Q: The target is a helix-turn-helix protein from Micrococcales: MRRDALVEDLDARQQEAAARDGVELLSVLSDSGLAWRDVAKLAGVTVPAVQKWRRGEGMSGARRLALARIVAMLDILGEHFVSDPASWLEMPVKDGVAISRLQLLAQGRFDLVLLLIADDTAPAVEVDRILDEYDADWRSTLIDDQFESFLASDGVVSIKVAAQA

The starting design is a 90-residue minibinder: SREENKEVLDELLEELKEMRRIIKSIDTDDKRLLRYLSFAHDVLFEELNKINVMYNKGGDPEEIAKSLELLGKAIEKHMKIVKAVFEAAQ

This is the structural model for those sequences.
């Protein structure tokens, strides 16, 4: 139920953004901090194809709609006060996991990213369920070396190697 | 003040973006070291986002200023480590 509402909101925003021309959509994506290689990956094309689009050449309606969906996603991230959405997307879904939020978007799983940001005091169990849905074998990619944060005595966040059981 | 807090938020965000850029440029085979640097950056980024949420939701300006000061110290400390690793790898 909640997922359906989130996807419907994304769809509505996508349709609104699709009224913009392709060069404008590209400008929005670049201004958000996304590299052209990431734009190409998200749109399902090559970097040279993106460069042609930047010159005003030959963007299909389907590709313009794909860019509009990415713009709509960025708008939602901004409403959740994500300071740097491009960096947030490049970060792993969970510490020690090889899967990034950008990878989820590149595979068309906008719904899973929406779940990750929706009122996201969500417990770690919910993140694990999202990962299970995306790739049942995600635990096989976990890295042995784990790190953790802690508050030092002066209140400054510090990093250490997590104790191994 | 709120205006000062916004300036600090923007400044720290730019520091984290620069830190990330430097980490990506480190040419080393030491994957464990790169993971440590990236993990620490990611923790600091998430702390900044939490403060940004409080700021945009009208949180107490004094509490926000204290949190930003502490985060700024953590960012400065880690940036020194990142730069030292970058220089050693070149």
């Amino acid at each position: 139920m909640r997922r359906d509402a989130l996807v419907e909101d994304l769809d509505a925003r996508q349709q609104e953004a699709a009224a913009r021309d392709g060069v404008e959509l590209l400008s929005v994506l670049s201004d958000s901090g996304l590299a052209w290689r990431d734009v190409a990956k998200l749109a399902g094309v090559t970097v040279p194809a993106v460069q042609k689009w930047r010159r005003g050449e030959g963007m299909s309606g389907a590709r313009r709609l794909a860019l509009a969906r990415i713009v709509a996603m960025l708008d939602i991230l901004g409403e959740h006060f994500v300071s740097d959405p491009a960096s947030w997307l490049e970060m792993p879904v969970k510490d020690g996991v090889a899967i990034s939020r950008l990878q989820l978007l590149a595979q068309g799983r906008f719904d899973l990213v929406l779940l990750l940001i929706a009122d996201d005091t969500a417990p770690a169990v919910e993140v694990d369920r999202i990962l299970d849905e995306y790739d049942a074998d995600w635990r096989s990619t976990l890295i042995d070396d784990q790190f953790e944060s802690f508050l030092a005595s002066d209140g400054v966040v510090s990093i250490k190697v997590a104790a191994q059981a | 003040s709120r205006e000062e807090n916004k300036e600090v938020l923007d400044e720290l965000l730019e520091e984290l973006k620069e830190m990330r850029r430097i980490i990506k440029s480190i040419d080393t085979d030491d994957k464990r070291l790169l993971r440590y640097l990236s993990f620490a950056h990611d923790v600091l980024f998430e702390e900044l986002n939490k403060i940004n949420v409080m700021y945009n939701k009208g949180g107490d300006p004094e509490e926000i200023a204290k949190s930003l000061e502490l985060l700024g110290k953590a960012i400065e400390k880690h940036m020194k480590i990142v730069k030292a690793v970058f220089e050693a790898a070149q």

Where do they meet?

A: The binder's second helix lies across two target regions, the loops and helices from F81 to D95 and a largely strand-built stretch from I143 to I159. Binder helix 1 flanks the first region, and helix 3 the second. All structures and changes in binding here are predictions, not measurements.

Q: With H41->Y/D42->N in the binder, is binding tightened or loosened?

A: Seemingly neither, in the prediction, so the start remains the working design. On helix 2, Y41 grazes target S87 where histidine has no stable partner, and N42 rests on target M91 as aspartate does.

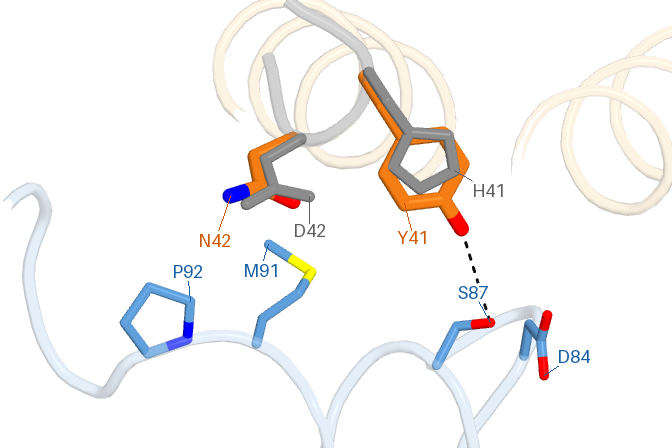
H41->Y/D42->N near target S87 and M91, with old side chains gray, new ones orange and target residues blue. Each close-up shows one of several predicted models, with close polar atoms joined by dashes; a bond that most other predictions lack is treated as absent in the text.

Q: What happens to binding with D42->N alone?

A: It is predicted to go up, and N42 enters the working design. The contact with target M91 persists, so the benefit may come from removing a charge beside that nonpolar side chain. Y41 apparently cancels this gain in the previous candidate.

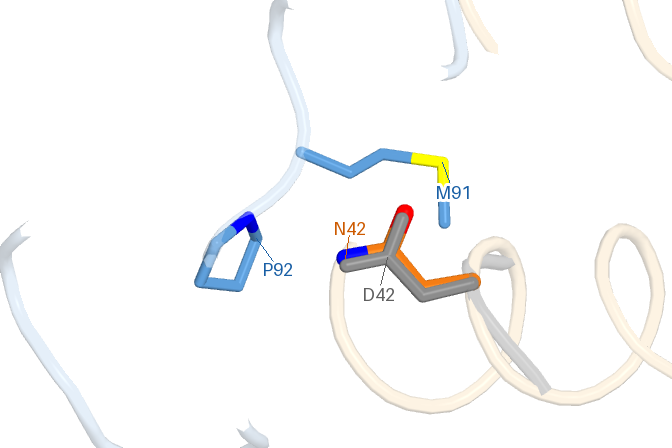
D42->N beside target M91 and P92.

Q: True or false: F45->R/N49->V makes a weaker binder.

A: True, much weaker as modelled. In mid-helix 2, F45 nestles against target D84, S87, W88 and M91. Arginine keeps the M91 contact and hydrogen-bonds to the target backbone, but gives up the other packing. Valine cannot make N49's hydrogen bonds to target S83, and binder N52 loses its own. Either edit could be responsible.

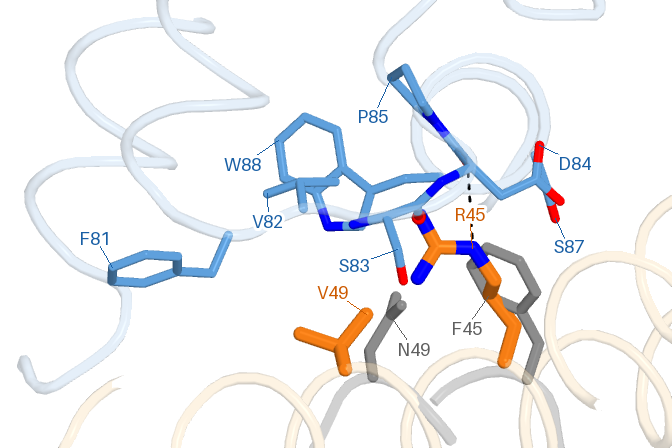
F45->R/N49->V among target S83, D84, S87 and W88.

Q: Is K24->E tolerated without loss of affinity?

A: No, predicted affinity falls sharply. K24, on helix 1, forms a salt bridge with target E90. Glutamate puts like charges together there, probably turning attraction into repulsion. Binder K17 also loses touch with target D84.

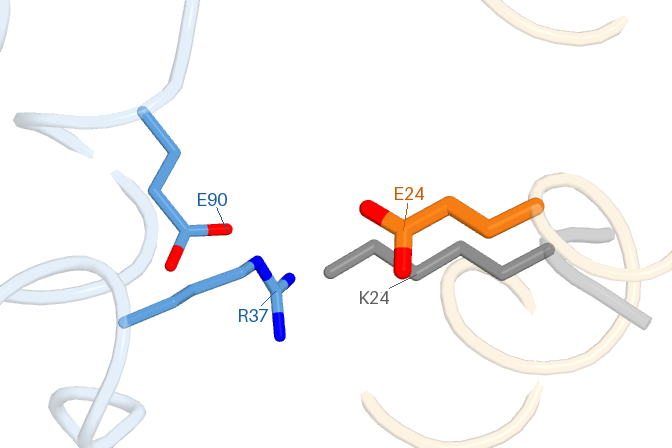
K24->E with target R37 and E90.

Q: Would F39->K be a step backward?

A: Yes, computed binding worsens. From helix 2, F39 lies against target D95, F147, E148 and I159. Lysine trades this for a salt bridge to target D145, while binder A40 and V43 lose target I159. The charge pair seems a poor substitute for the ring's broad packing.

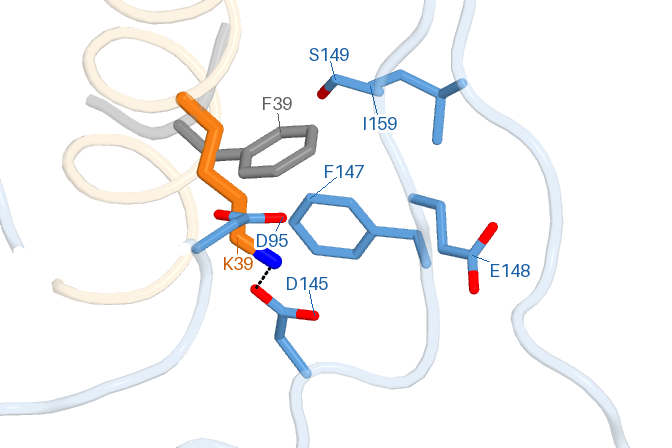
F39->K near target D145, F147 and I159.

Q: With N52->F/N56->L, is binding tightened or loosened?

A: Greatly loosened, by the look of the prediction. Late in helix 2, N52 hydrogen-bonds to target S83 and the backbone of target F81, whereas phenylalanine only leans on S83. Binder position 56 touches target F81 either way. The lost hydrogen bonds are a plausible cause, though the edits are not separated.

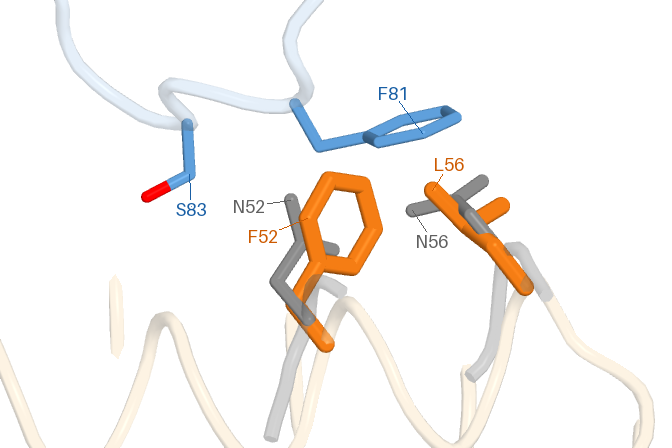
N52->F/N56->L beside target F81 and S83.

Q: What happens to binding in the R32->I/R35->L candidate?

A: It is expected to go down. Both arginines, early in helix 2, form salt bridges with target D145. L35 sits against target I143 and F147, and I32 skims target Q146 and F147, but neither can pair with a charge, which probably explains the loss.

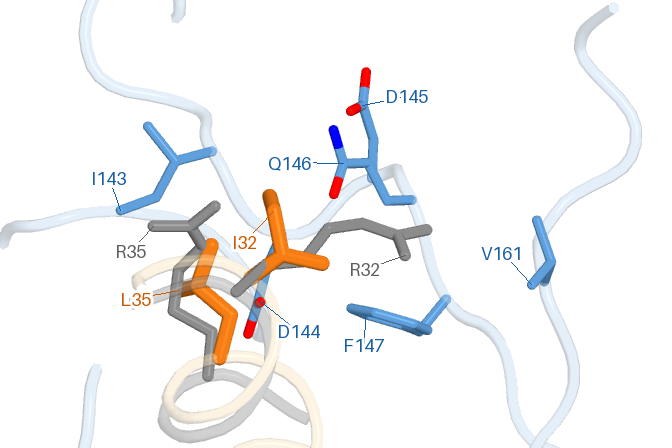
R32->I/R35->L near target I143, D145 and F147.

Q: True or false: K57->S/A74->R weakens binding.

A: True, and the predicted loss is large. K57 on helix 2 touches target F81, and A74 on helix 3 touches target V157. Neither replacement finds a lasting partner, and contacts with target E148, S149 and G155 disappear elsewhere. Serine may be too short, arginine too bulky, or both.

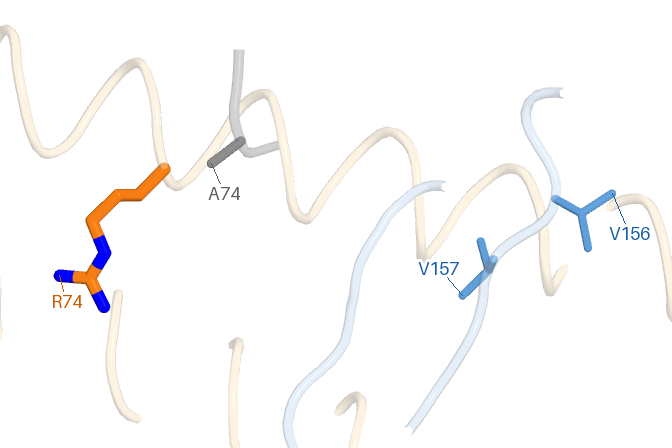
A74->R beside target V156 and V157.

Q: Is R20->Y/R35->K tolerated without loss of affinity?

A: No, much of the modelled affinity is lost. On helix 1, tyrosine replaces R20's salt bridge to target E90 with a hydrogen bond, and binder K24's bridge goes too. K35 stays positive yet lacks R35's bridge to target D145. Charge pairing suffers at both sites, so the cost may be shared.

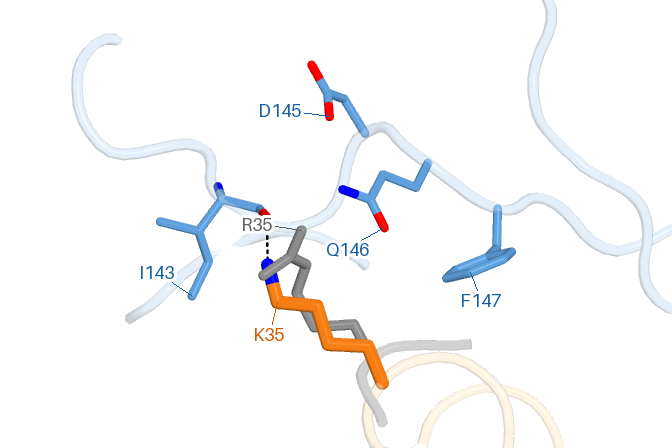
R35->K near target I143, D145 and F147.

Q: Would K24->Y/F39->V be a step backward?

A: Yes, a long one by prediction. This candidate cannot be placed reliably on the target, so its contacts are unknown. Removing both the charge that pairs with target E90 and the ring that covers target F147 and I159 is a plausible cause.

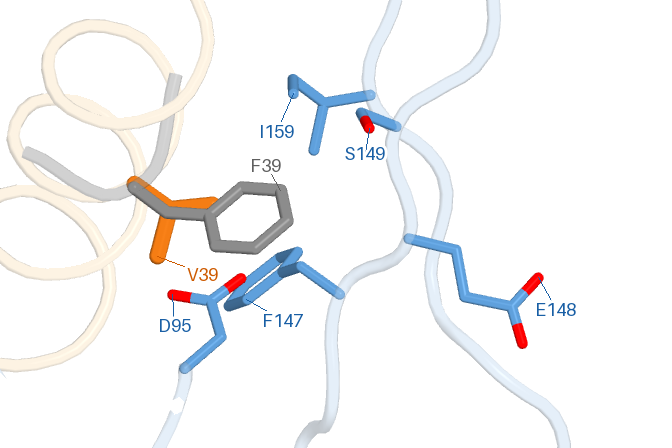
F39->V with target D95, F147 and I159.

Q: With F39->D/K77->H, is binding tightened or loosened?

A: Loosened a great deal, as computed. D39 gives up the aromatic packing and brings a like charge near target D95, while binder A40 and V43 again lose target I159. On helix 3, H77 settles on target V156 where lysine only brushes target S158, but binder K73 loses its V156 contact. Repulsion may compound the missing ring, though H77 could contribute.

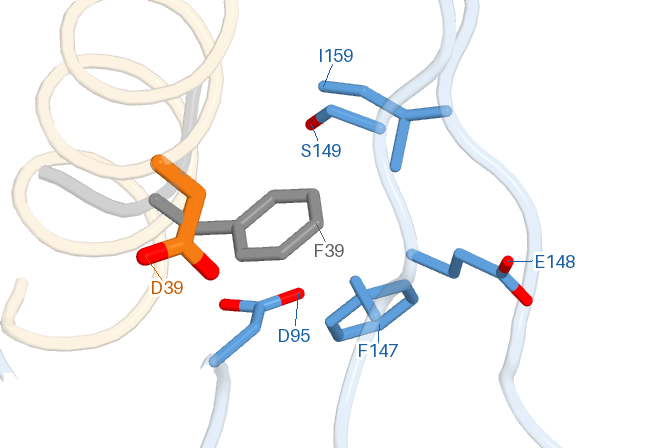
F39->D near target D95, F147 and I159.

Q: What happens to binding in the V43->L/F45->L candidate?

A: The prediction has it going down. On helix 2, L43 keeps valine's contacts with target S149 and I159 and adds V157. L45 holds only target D84, releasing S87, W88 and M91. Losing the ring's reach may outweigh the added packing.

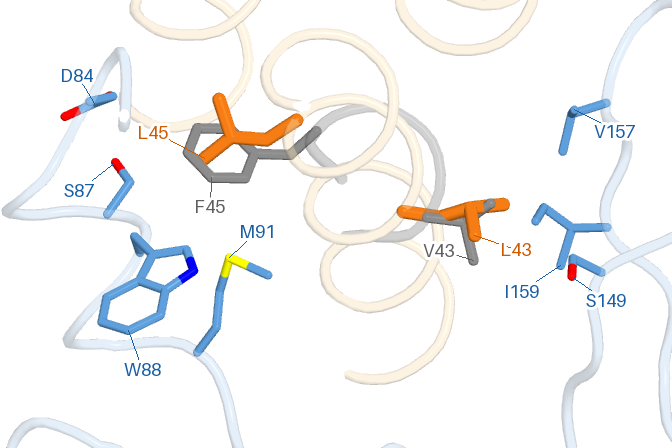
V43->L/F45->L among target W88, M91, V157 and I159.

Q: True or false: A74->Y makes a weaker binder.

A: True, it is predicted to be far weaker, so the working design still carries only D42->N. Alanine fits against target V157. Tyrosine meets target V156 instead, and binder L70 and K73 lose target G155 and V156. A large side chain here probably keeps helix 3 from sitting close.

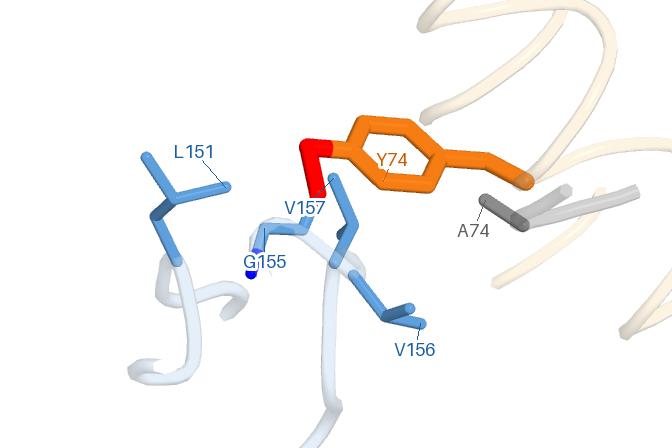
A74->Y beside target G155, V156 and V157.

Q: Is L13->I/E47->M tolerated without loss of affinity?

A: Yes, predicted affinity even improves, and both edits join the working design. On helix 1, I13 touches target S83 as leucine does. On helix 2, M47 reaches target V157 where glutamate has no steady partner in the preceding design. Binder K77 gains a hydrogen bond to target S158, although some contacts lapse, including binder N52's bond to target S83. A nonpolar partner for the valine may be what helps, but neither edit appears alone.

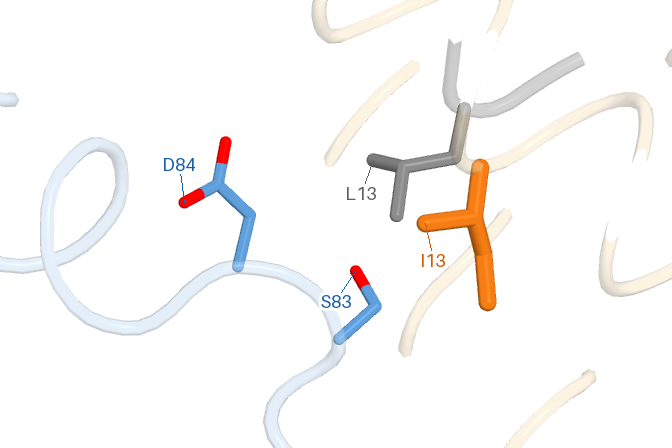
L13->I beside target S83 and D84.

Q: Would M47->L/K57->L be a step backward?

A: No, a predicted step forward, and both edits are kept. The two helix 2 leucines retain their predecessors' partners, target V157 and F81, and may suit those hydrophobic side chains better. Farther off, binder R32 gains a hydrogen bond to the backbone of target D145 and contact with F147. The contacts do not reveal which edit matters.

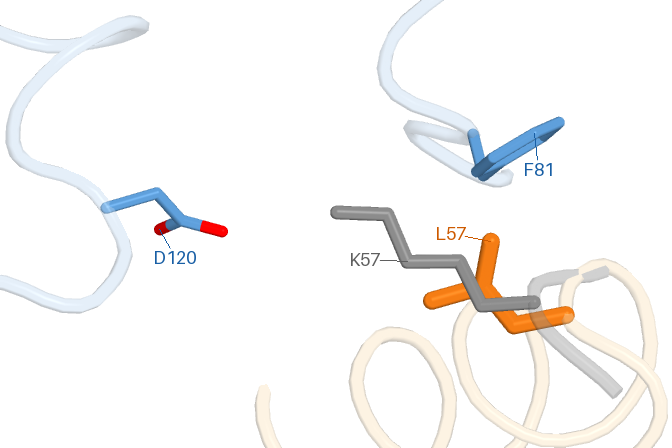
K57->L with target F81 and D120.

Q: With R35->E/N56->E, is binding tightened or loosened?

A: Sharply loosened in the model, so neither helix 2 edit is kept. E35 still touches target I143 but loses the salt bridge to D145. E56 still touches target F81, now setting a charge against its ring. Both changes could be unfavorable.

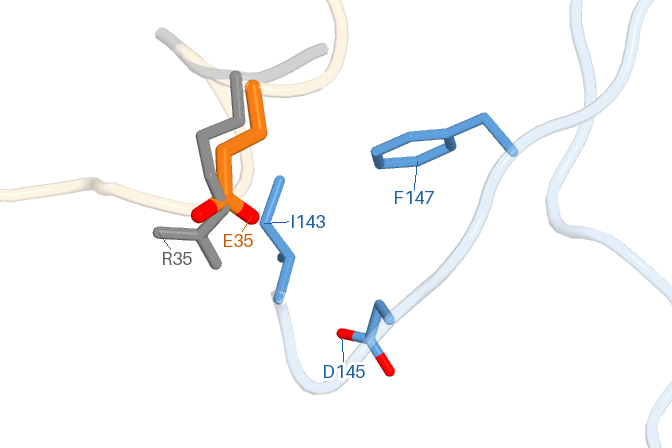
R35->E near target I143, D145 and F147.

Q: Which design ranks best overall?

A: The one carrying L13->I/D42->N/E47->L/K57->L relative to the start. It is predicted to bind far better, with a confidently modelled interface: SREENKEVLDELIEELKEMRRIIKSIDTDDKRLLRYLSFAHNVLFELLNKINVMYNLGGDPEEIAKSLELLGKAIEKHMKIVKAVFEAAQ

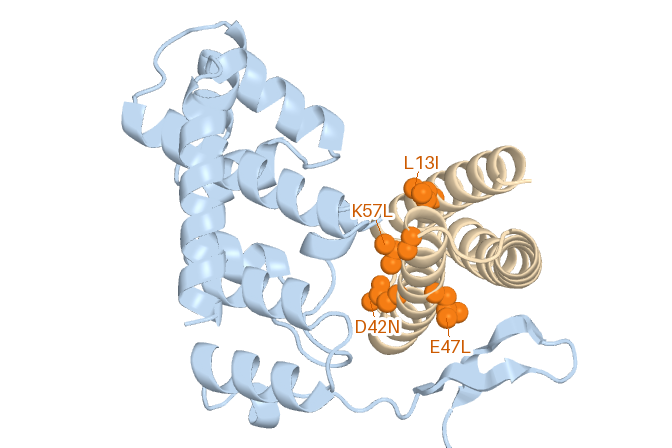
The whole final complex, with the target pale blue, the binder pale orange and side chains that differ from the start as orange spheres.

Q: What does this target want from a binder?

A: The predictions favor aromatic anchors on helix 2, with F39 against target F147 and I159, and F45 against target W88 and M91. They also favor positive side chains facing acidic ones: R20 and K24 for target E90, and R32 and R35 for target D145. Binder N49 and N52 supply hydrogen bonds to the target's F81 to S83 loop.

Neutral asparagine is preferred to aspartate at binder position 42, and small alanine to tyrosine at 74. Leucines at 47 and 57 appear to suit target V157 and F81, although that preference, like several others, rests on paired edits.

The predictions argue against placing acidic residues beside target E90, D95 or D145, giving up either aromatic anchor, trading salt bridges or hydrogen bonds for nonpolar contact, and adding bulk at binder position 74.